# Tuning a minibinder against universal stress protein F

The starting design is an 89-residue minibinder that sits against the last strand of its target, universal stress protein F, and the helices nearby.

Target sequence: MFNHILIPVDLAHQEQLARLQESARLLIDGAGSITLLYVDPITVHKEALMTQLGEDQYAEHQREAEAQLQSLSESLEVENVTMNVVTREGSAHDQILEYASEISADAILMMASRPGLTDYFIGSTAERVVRHADCSVFVIR

Starting design: GKSKLTYEGLIASIDVLAILAPPNRDINDPKKSRSLIIDPDFKAKEGTGDVTVKDKDGKEHPFTADMKKVKESKDGDLSLYKAILKEKN

Backbone model:
Amino acid sequence: MFNHILIPVDLAHQEQLARLQESARLLIDGAGSITLLYVDPITVHKEALMTQLGEDQYAEHQREAEAQLQSLSESLEVENVTMNVVTREGSAHDQILEYASEISADAILMMASRPGLTDYFIGSTAERVVRHADCSVFVIR
Amino acid sequence: GKSKLTYEGLIASIDVLAILAPPNRDINDPKKSRSLIIDPDFKAKEGTGDVTVKDKDGKEHPFTADMKKVKESKDGDLSLYKAILKEKN
């Protein structure tokens, strides 16, 4: 199956974690690795927002996101599989594609945009990843 | 003449929309990995079936899929199929 799976995650909507875990277990082959990636959609005006909100508030937001991501990693435990967590900032599809290439992921496992919007809609992020990835892409609805 | 596209990849049986080809390629195309968007109502099964695949421009193309189950989840309804997709004329 696959040895290096990248899983972009949405920390605000973890309702489908069980499906994500089951799909990851199905796809991973033996002693591989799984990397959970959170992409914070911070705009180009991040530094201005940090000045207004304070650097401590921004740092706490980042620590909270990292802690949630680590907790998710522990929930997705797979025996003999290396689990990694990574945070990035920017455009979701660009960061997903860039990081998948950087770690030589052989599969990307991601959620569709929103459950219940439409049965046939996968979202612009997932569609762009499917079209441009150099590796296999699985999109969970 | 037009070339007919052939893809090899993996299909999950439930709630997965994309087709996978590792190592990626159209059998007749030297390009790298390429996932395809298939009809979201498609359900993989053992044997031969028909599937509609969308290209990068959103245009639909009919394919036949020859599918063989290669893995099944322990507790769930998820199955993984190795598939060979050949474009119809």

Binder Val16 and Leu17 lie along target Phe138 and Val139, while binder Leu10, Lys71 and Leu80 cover a hydrophobic patch of target Met1, Phe2, Leu26 and Leu27. Binder Asp15 forms a salt bridge with target Arg19.

Structures and binding changes alike are computed, not measured. Each trial mutates the parent, the best design so far. Residues belong to the binder unless labelled as the target's.

## Trial 1: A12L and S79K

Is there any binding benefit from A12L with S79K?

Result: Yes, a predicted benefit. On the first strand, Ala12 has no steady contact, whereas the longer Leu12 reaches target Phe138. Position 79 only grazes target Leu26 either way. Added hydrophobic packing is a plausible cause, though neither mutation is tested alone. Both carry forward.

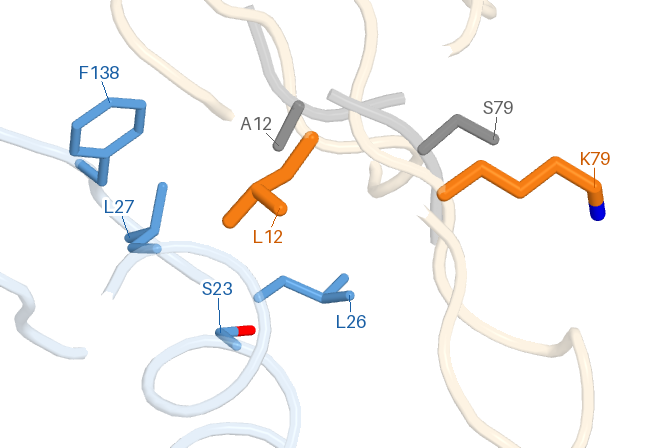
A12L and S79K, old side chains gray and new ones orange, with target Ser23, Leu26, Leu27 and Phe138 in blue. These views use one predicted model apiece and draw its polar contacts as dashes; the text counts only contacts that most of the models share.

## Trial 2: V70T and L78Y

How do V70T and L78Y affect recognition of the target?

Result: Predicted recognition looks essentially the same. Thr70 loses valine's contact with target Met1, and loop residue Tyr78 keeps target Glu22 but releases target Ser23 and Leu26. New packing by Leu12 and Leu17 may compensate. The parent stays.

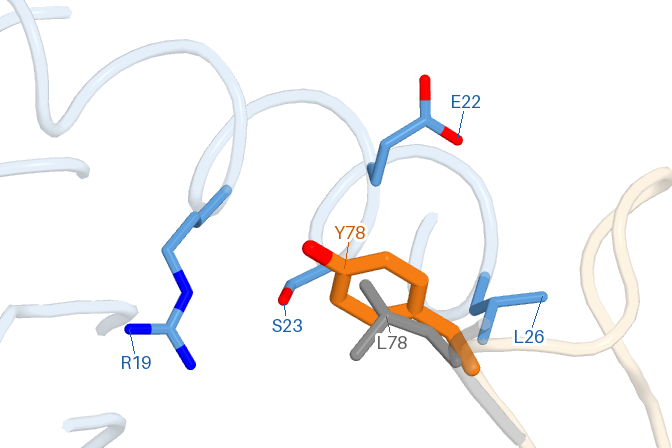
L78Y with target Arg19, Glu22, Ser23 and Leu26.

## Trial 3: L10E and K71H

Is L10E with K71H deleterious to binding?

Result: Yes, it is predicted to be severely deleterious. In the parent, Leu10 rests against target Met1, Phe2 and Phe138, and Lys71 hydrogen-bonds to the backbone of target Leu26 and Ile28. The variant cannot be placed reliably, so a penalty for burying charge or losing those bonds is only an inference.

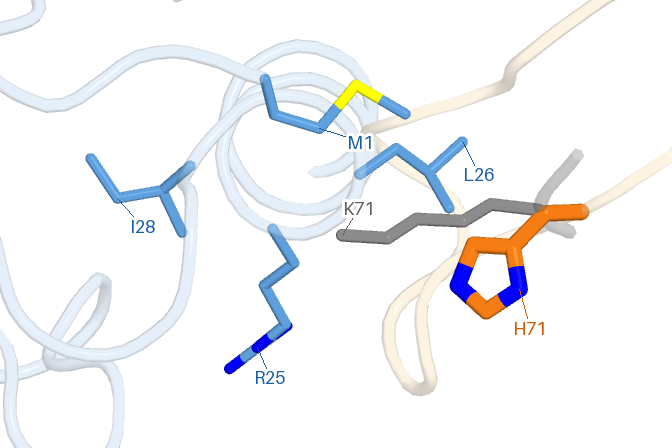
K71H laid onto the parent's pose, with target Met1, Arg25, Leu26 and Ile28.

## Trial 4: D55G and K79R

Is binding diminished in the variant with D55G and K79R?

Result: Yes, predicted binding is greatly diminished. Asp55 and Lys79 only skim the target, and the variant's pose is uncertain, so contacts do not explain the loss. Glycine might destabilise the fourth strand.

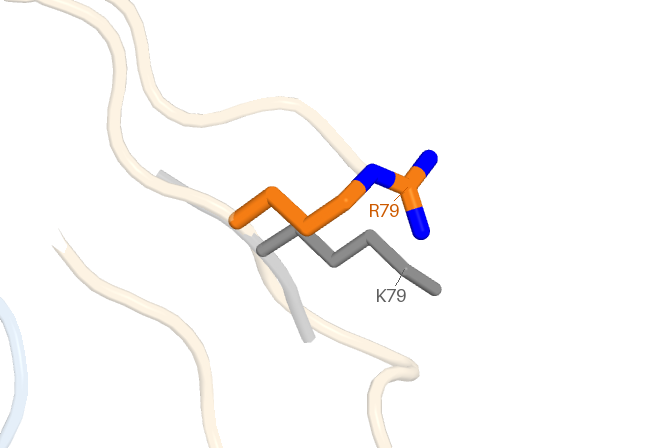
K79R, with no target residue near enough to draw.

## Trial 5: L12I and K71F

Is L12I with K71F a favourable change for binding?

Result: No, it is predicted to be highly unfavourable, and no dependable pose emerges. Phenylalanine's side chain cannot make the hydrogen bonds of Lys71, and isoleucine may fit target Phe138 less well than Leu12. Either could be responsible.

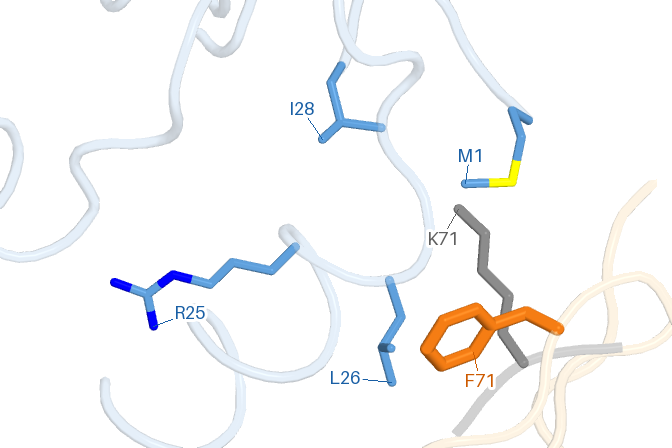
K71F with target Met1, Arg25, Leu26 and Ile28.

## Trial 6: I37F and L80G

Does binding benefit from I37F and L80G?

Result: No, the pair is a large predicted liability. The parent's Ile37 meets target Val130, and Leu80 covers target Met1 and Leu27. A ring might crowd the first site while glycine empties the second, but the variant's placement is too uncertain to tell.

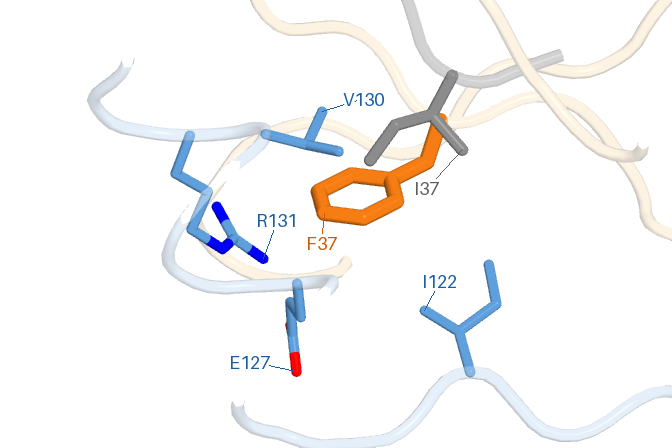
I37F with target Ile122, Glu127, Val130 and Arg131.

## Trial 7: D15G and I19V

What do D15G and I19V do to recognition?

Result: Predicted recognition improves greatly. Loop position 15 gives up the parent's salt bridge to target Arg141, while Val19, unlike Ile19, settles against target Ser136 and Phe138. The binder shifts, and Ile14 and Val16 gain backbone hydrogen bonds to target Arg141 and Val139, respectively. Glycine's flexibility may ease this strand pairing, though its share is not isolated. Both mutations join the parent.

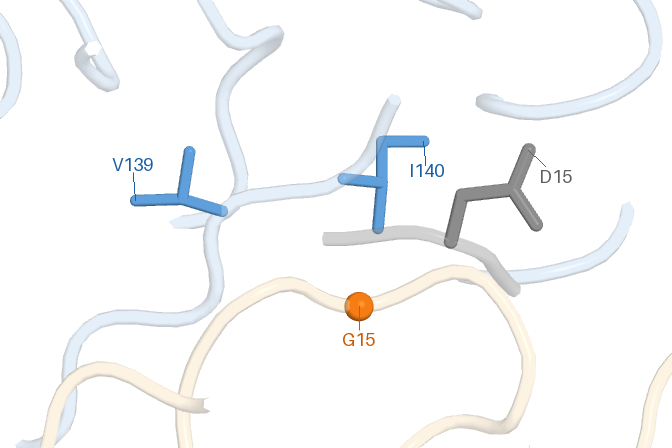
D15G with target Val139 and Ile140, the old binder laid onto the new pose.

## Trial 8: S35P and E46D

Are S35P and E46D together deleterious?

Result: Yes, strongly so in the prediction. Ser35 brushes target Val130, while Pro35 presses on target Val130 and Arg131. Position 46 has no steady contact either way. Elsewhere Ile14 loses its backbone bond to target Arg141, so weaker strand pairing may outweigh the added packing.

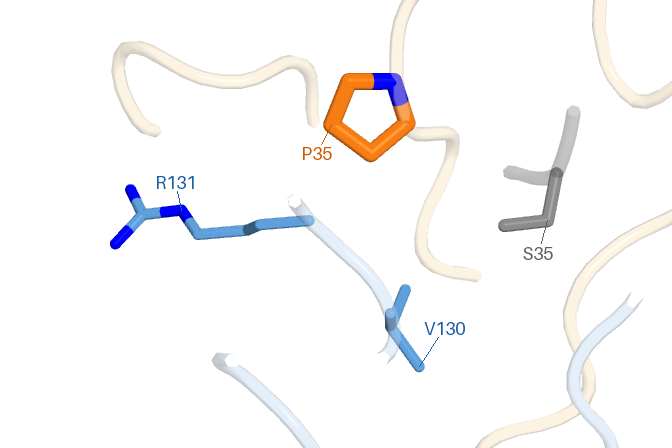
S35P with target Val130 and Arg131, the old binder laid onto the new pose.

## Trial 9: L10M and L80F

Do L10M and L80F diminish binding?

Result: Yes, modelled binding falls sharply. Phe80 adds target Leu26 and Phe138 to leucine's contacts, but Met10 trades packing against target Phe2 and Phe138 for glancing touches. Shape seems to matter on this patch, since both replacements remain hydrophobic.

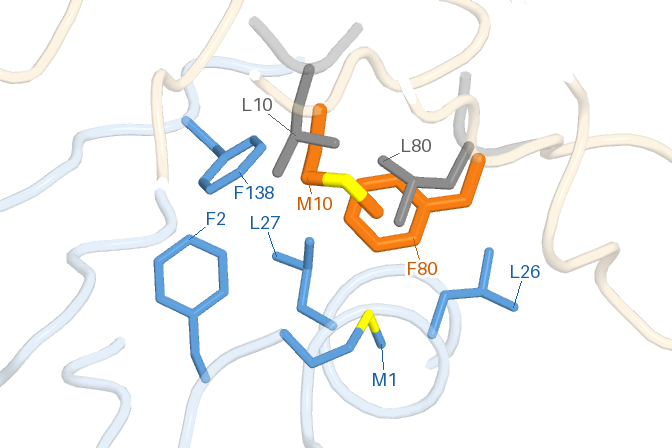
L80F and L10M with target Met1, Phe2, Leu26, Leu27 and Phe138.

## Trial 10: L12A and V16A

Are L12A and V16A favourable for binding?

Result: No, the prediction is very unfavourable. Ala12 no longer reaches target Phe138. Val16 lies against target Ile122, Val139 and Arg141, whereas Ala16 scarcely meets target Val139 and loses the backbone bond to it. The pose shifts, perhaps because methyl groups are too small to hold it.

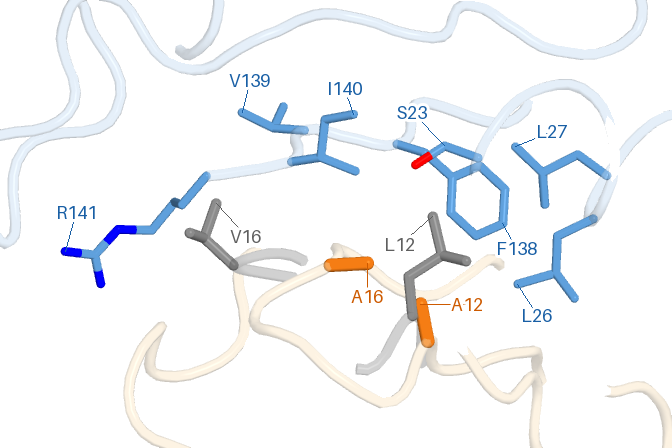
V16A and L12A with target Leu26, Leu27 and Phe138 through Arg141.

## Trial 11: R34E and D41E

Is any binding benefit gained from R34E and D41E?

Result: None, they are a predicted liability. Arg34 hydrogen-bonds to the backbone of target Ala133 and leans on target Asp134. Glu34 does neither, possibly because like charges repel. Position 41 makes no lasting contact in either design.

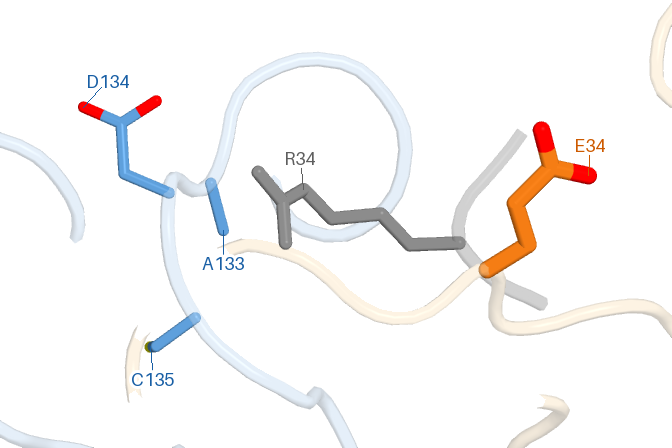
R34E with target Ala133, Asp134 and Cys135.

## Trial 12: G15I and V16I

How does recognition respond to G15I and V16I?

Result: Predicted recognition suffers badly. Gly15 hardly touches the target, but Ile15 sits on target Phe138, which Leu12 and Val19 both lose. Ile16 keeps its backbone bond and extends to target Tyr120 and Ile140. The added bulk may displace better-fitting contacts.

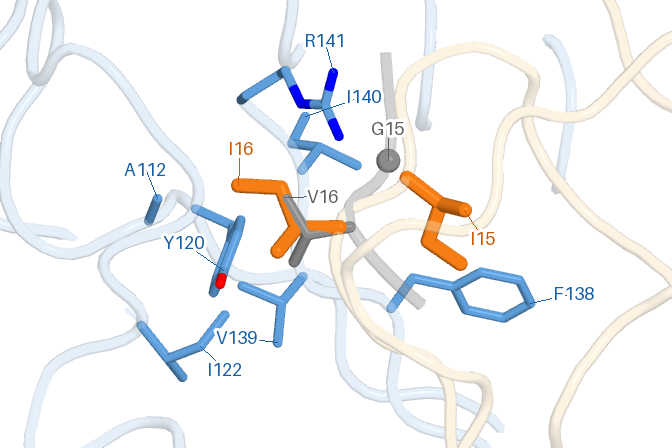
V16I and G15I with target Tyr120, Ile122 and Phe138 through Arg141.

## Trial 13: I14Y and K79L

Is I14Y with K79L deleterious to binding?

Result: Yes, the computed loss is large. Tyr14 retains target Arg19 but loses isoleucine's packing with target Ile140 and backbone bond to target Arg141. Leu79 drops a faint contact with target Leu26. The pose shifts, and the ring may be too bulky for this loop.

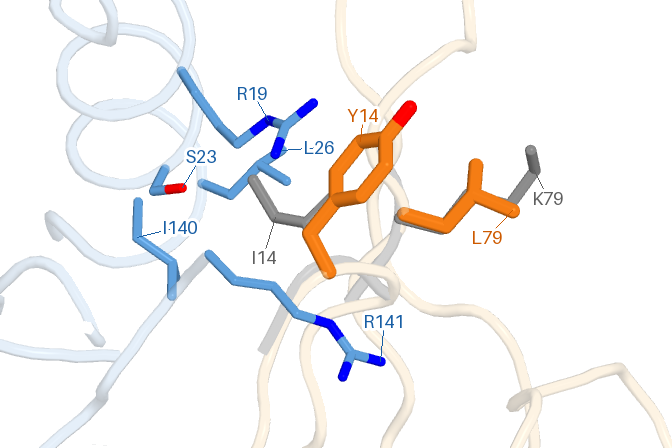
I14Y and K79L with target Arg19, Ser23, Leu26, Ile140 and Arg141.

## Trial 14: V16Y and V19W

Is binding diminished with V16Y and V19W?

Result: Yes, predicted binding is diminished. Tyr16 keeps the backbone bond to target Val139 but loses the packing there, and Trp19 keeps target Phe138 but not target Ser136. Large aromatics seem to suit this strand less well than valines.

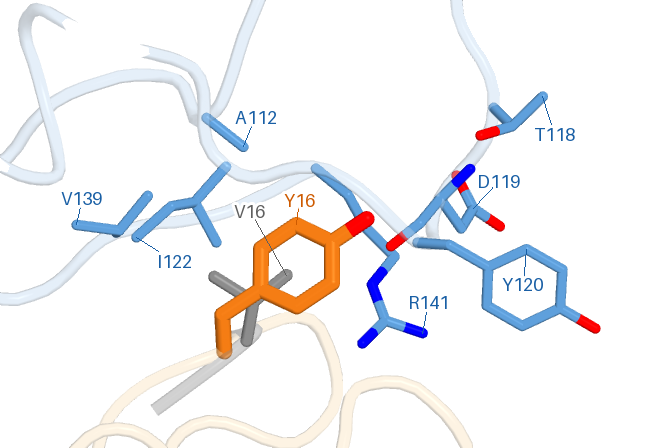
V16Y with target Tyr120, Ile122, Val139 and Arg141.

## Trial 15: S3E and I14P

Would S3E with I14P be a favourable change?

Result: Yes, it is predicted to be favourable. Position 3 has no steady contact before or after. Pro14 exchanges isoleucine's contacts for a hydrogen bond from its backbone to target Arg19. The binder shifts, moving Leu12 from target Phe138 onto target Ser23, Leu26 and Leu27. Proline may shape the loop for this fit, though Glu3 could contribute. Both carry forward.

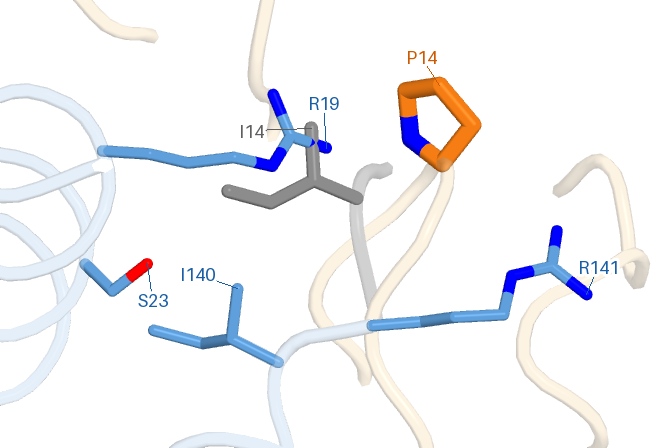
I14P with target Arg19, Ser23, Ile140 and Arg141.

## Trial 16: A18S and S35P

Do A18S and S35P bring any binding benefit?

Result: No predicted benefit, and no harm. Ser18 lies against target Phe138 as alanine does, and position 35 has no stable contact in either form. Pro35 is tolerated here, so the loss in trial 8 may reflect that pose or E46D. The parent stays.

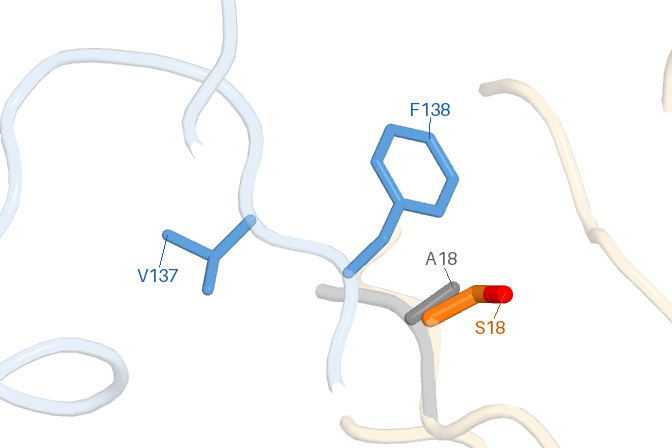
A18S with target Val137 and Phe138.

## Trial 17: A18L and V19I

Are A18L and V19I deleterious to binding?

Result: Yes, they are predicted to be very deleterious. Leu18 still meets target Phe138, while Ile19 keeps the backbone bond to target Val137 but loses the packing there. Lys56 and Lys71 lose hydrogen bonds to target Arg131 and Leu26, suggesting that the larger side chains pry the surfaces apart.

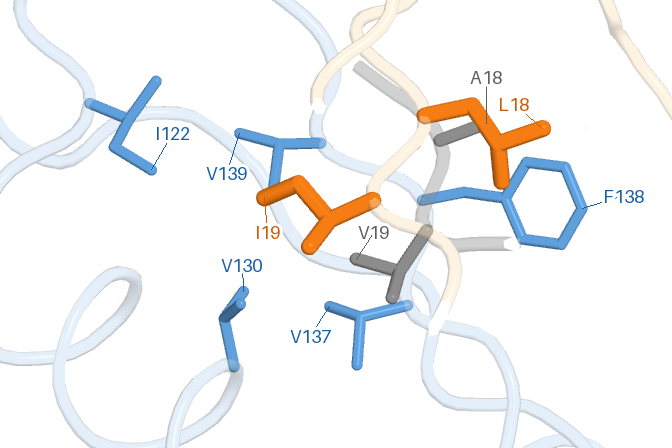
V19I and A18L with target Ile122, Val130 and Val137 through Val139.

## What this target wants

The best design combines S3E, A12L, I14P, D15G, I19V and S79K. Its interface is confidently modelled, and its predicted binding is far better than the start's.

Final design: GKEKLTYEGLILSPGVLAVLAPPNRDINDPKKSRSLIIDPDFKAKEGTGDVTVKDKDGKEHPFTADMKKVKESKDGDLKLYKAILKEKN

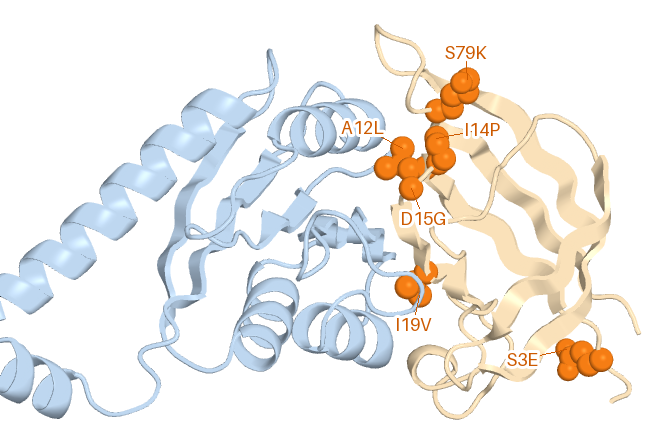
The final complex, target pale blue and binder pale orange, with side chains changed from the start as orange spheres.

The predictions favour backbone pairing along the target's last strand and tail: Gly15, Leu17 and Val19 bond to target Arg141, Val139 and Val137, respectively. Pro14 and Gly15 lead into the binder's strand, where compact Val16, Ala18 and Val19 supply packing. Serine also appears tolerated at 18.

They also favour leucines at 10 and 12 over target Met1, Phe2, Leu26 and Leu27. Around the edge, Lys56 and Lys71 donate hydrogen bonds to the target's backbone, Leu78 lies on the helix around target Glu22, and Asp41 pairs with target Arg141.

Because mutations come in pairs, individual warnings are tentative. The predictions disfavour extra bulk at 15, 16, 18 and 19, tyrosine at 14, alanines at 12 and 16, glycine at 55, and the tested replacements of Leu10, Arg34, Lys71 and Leu80.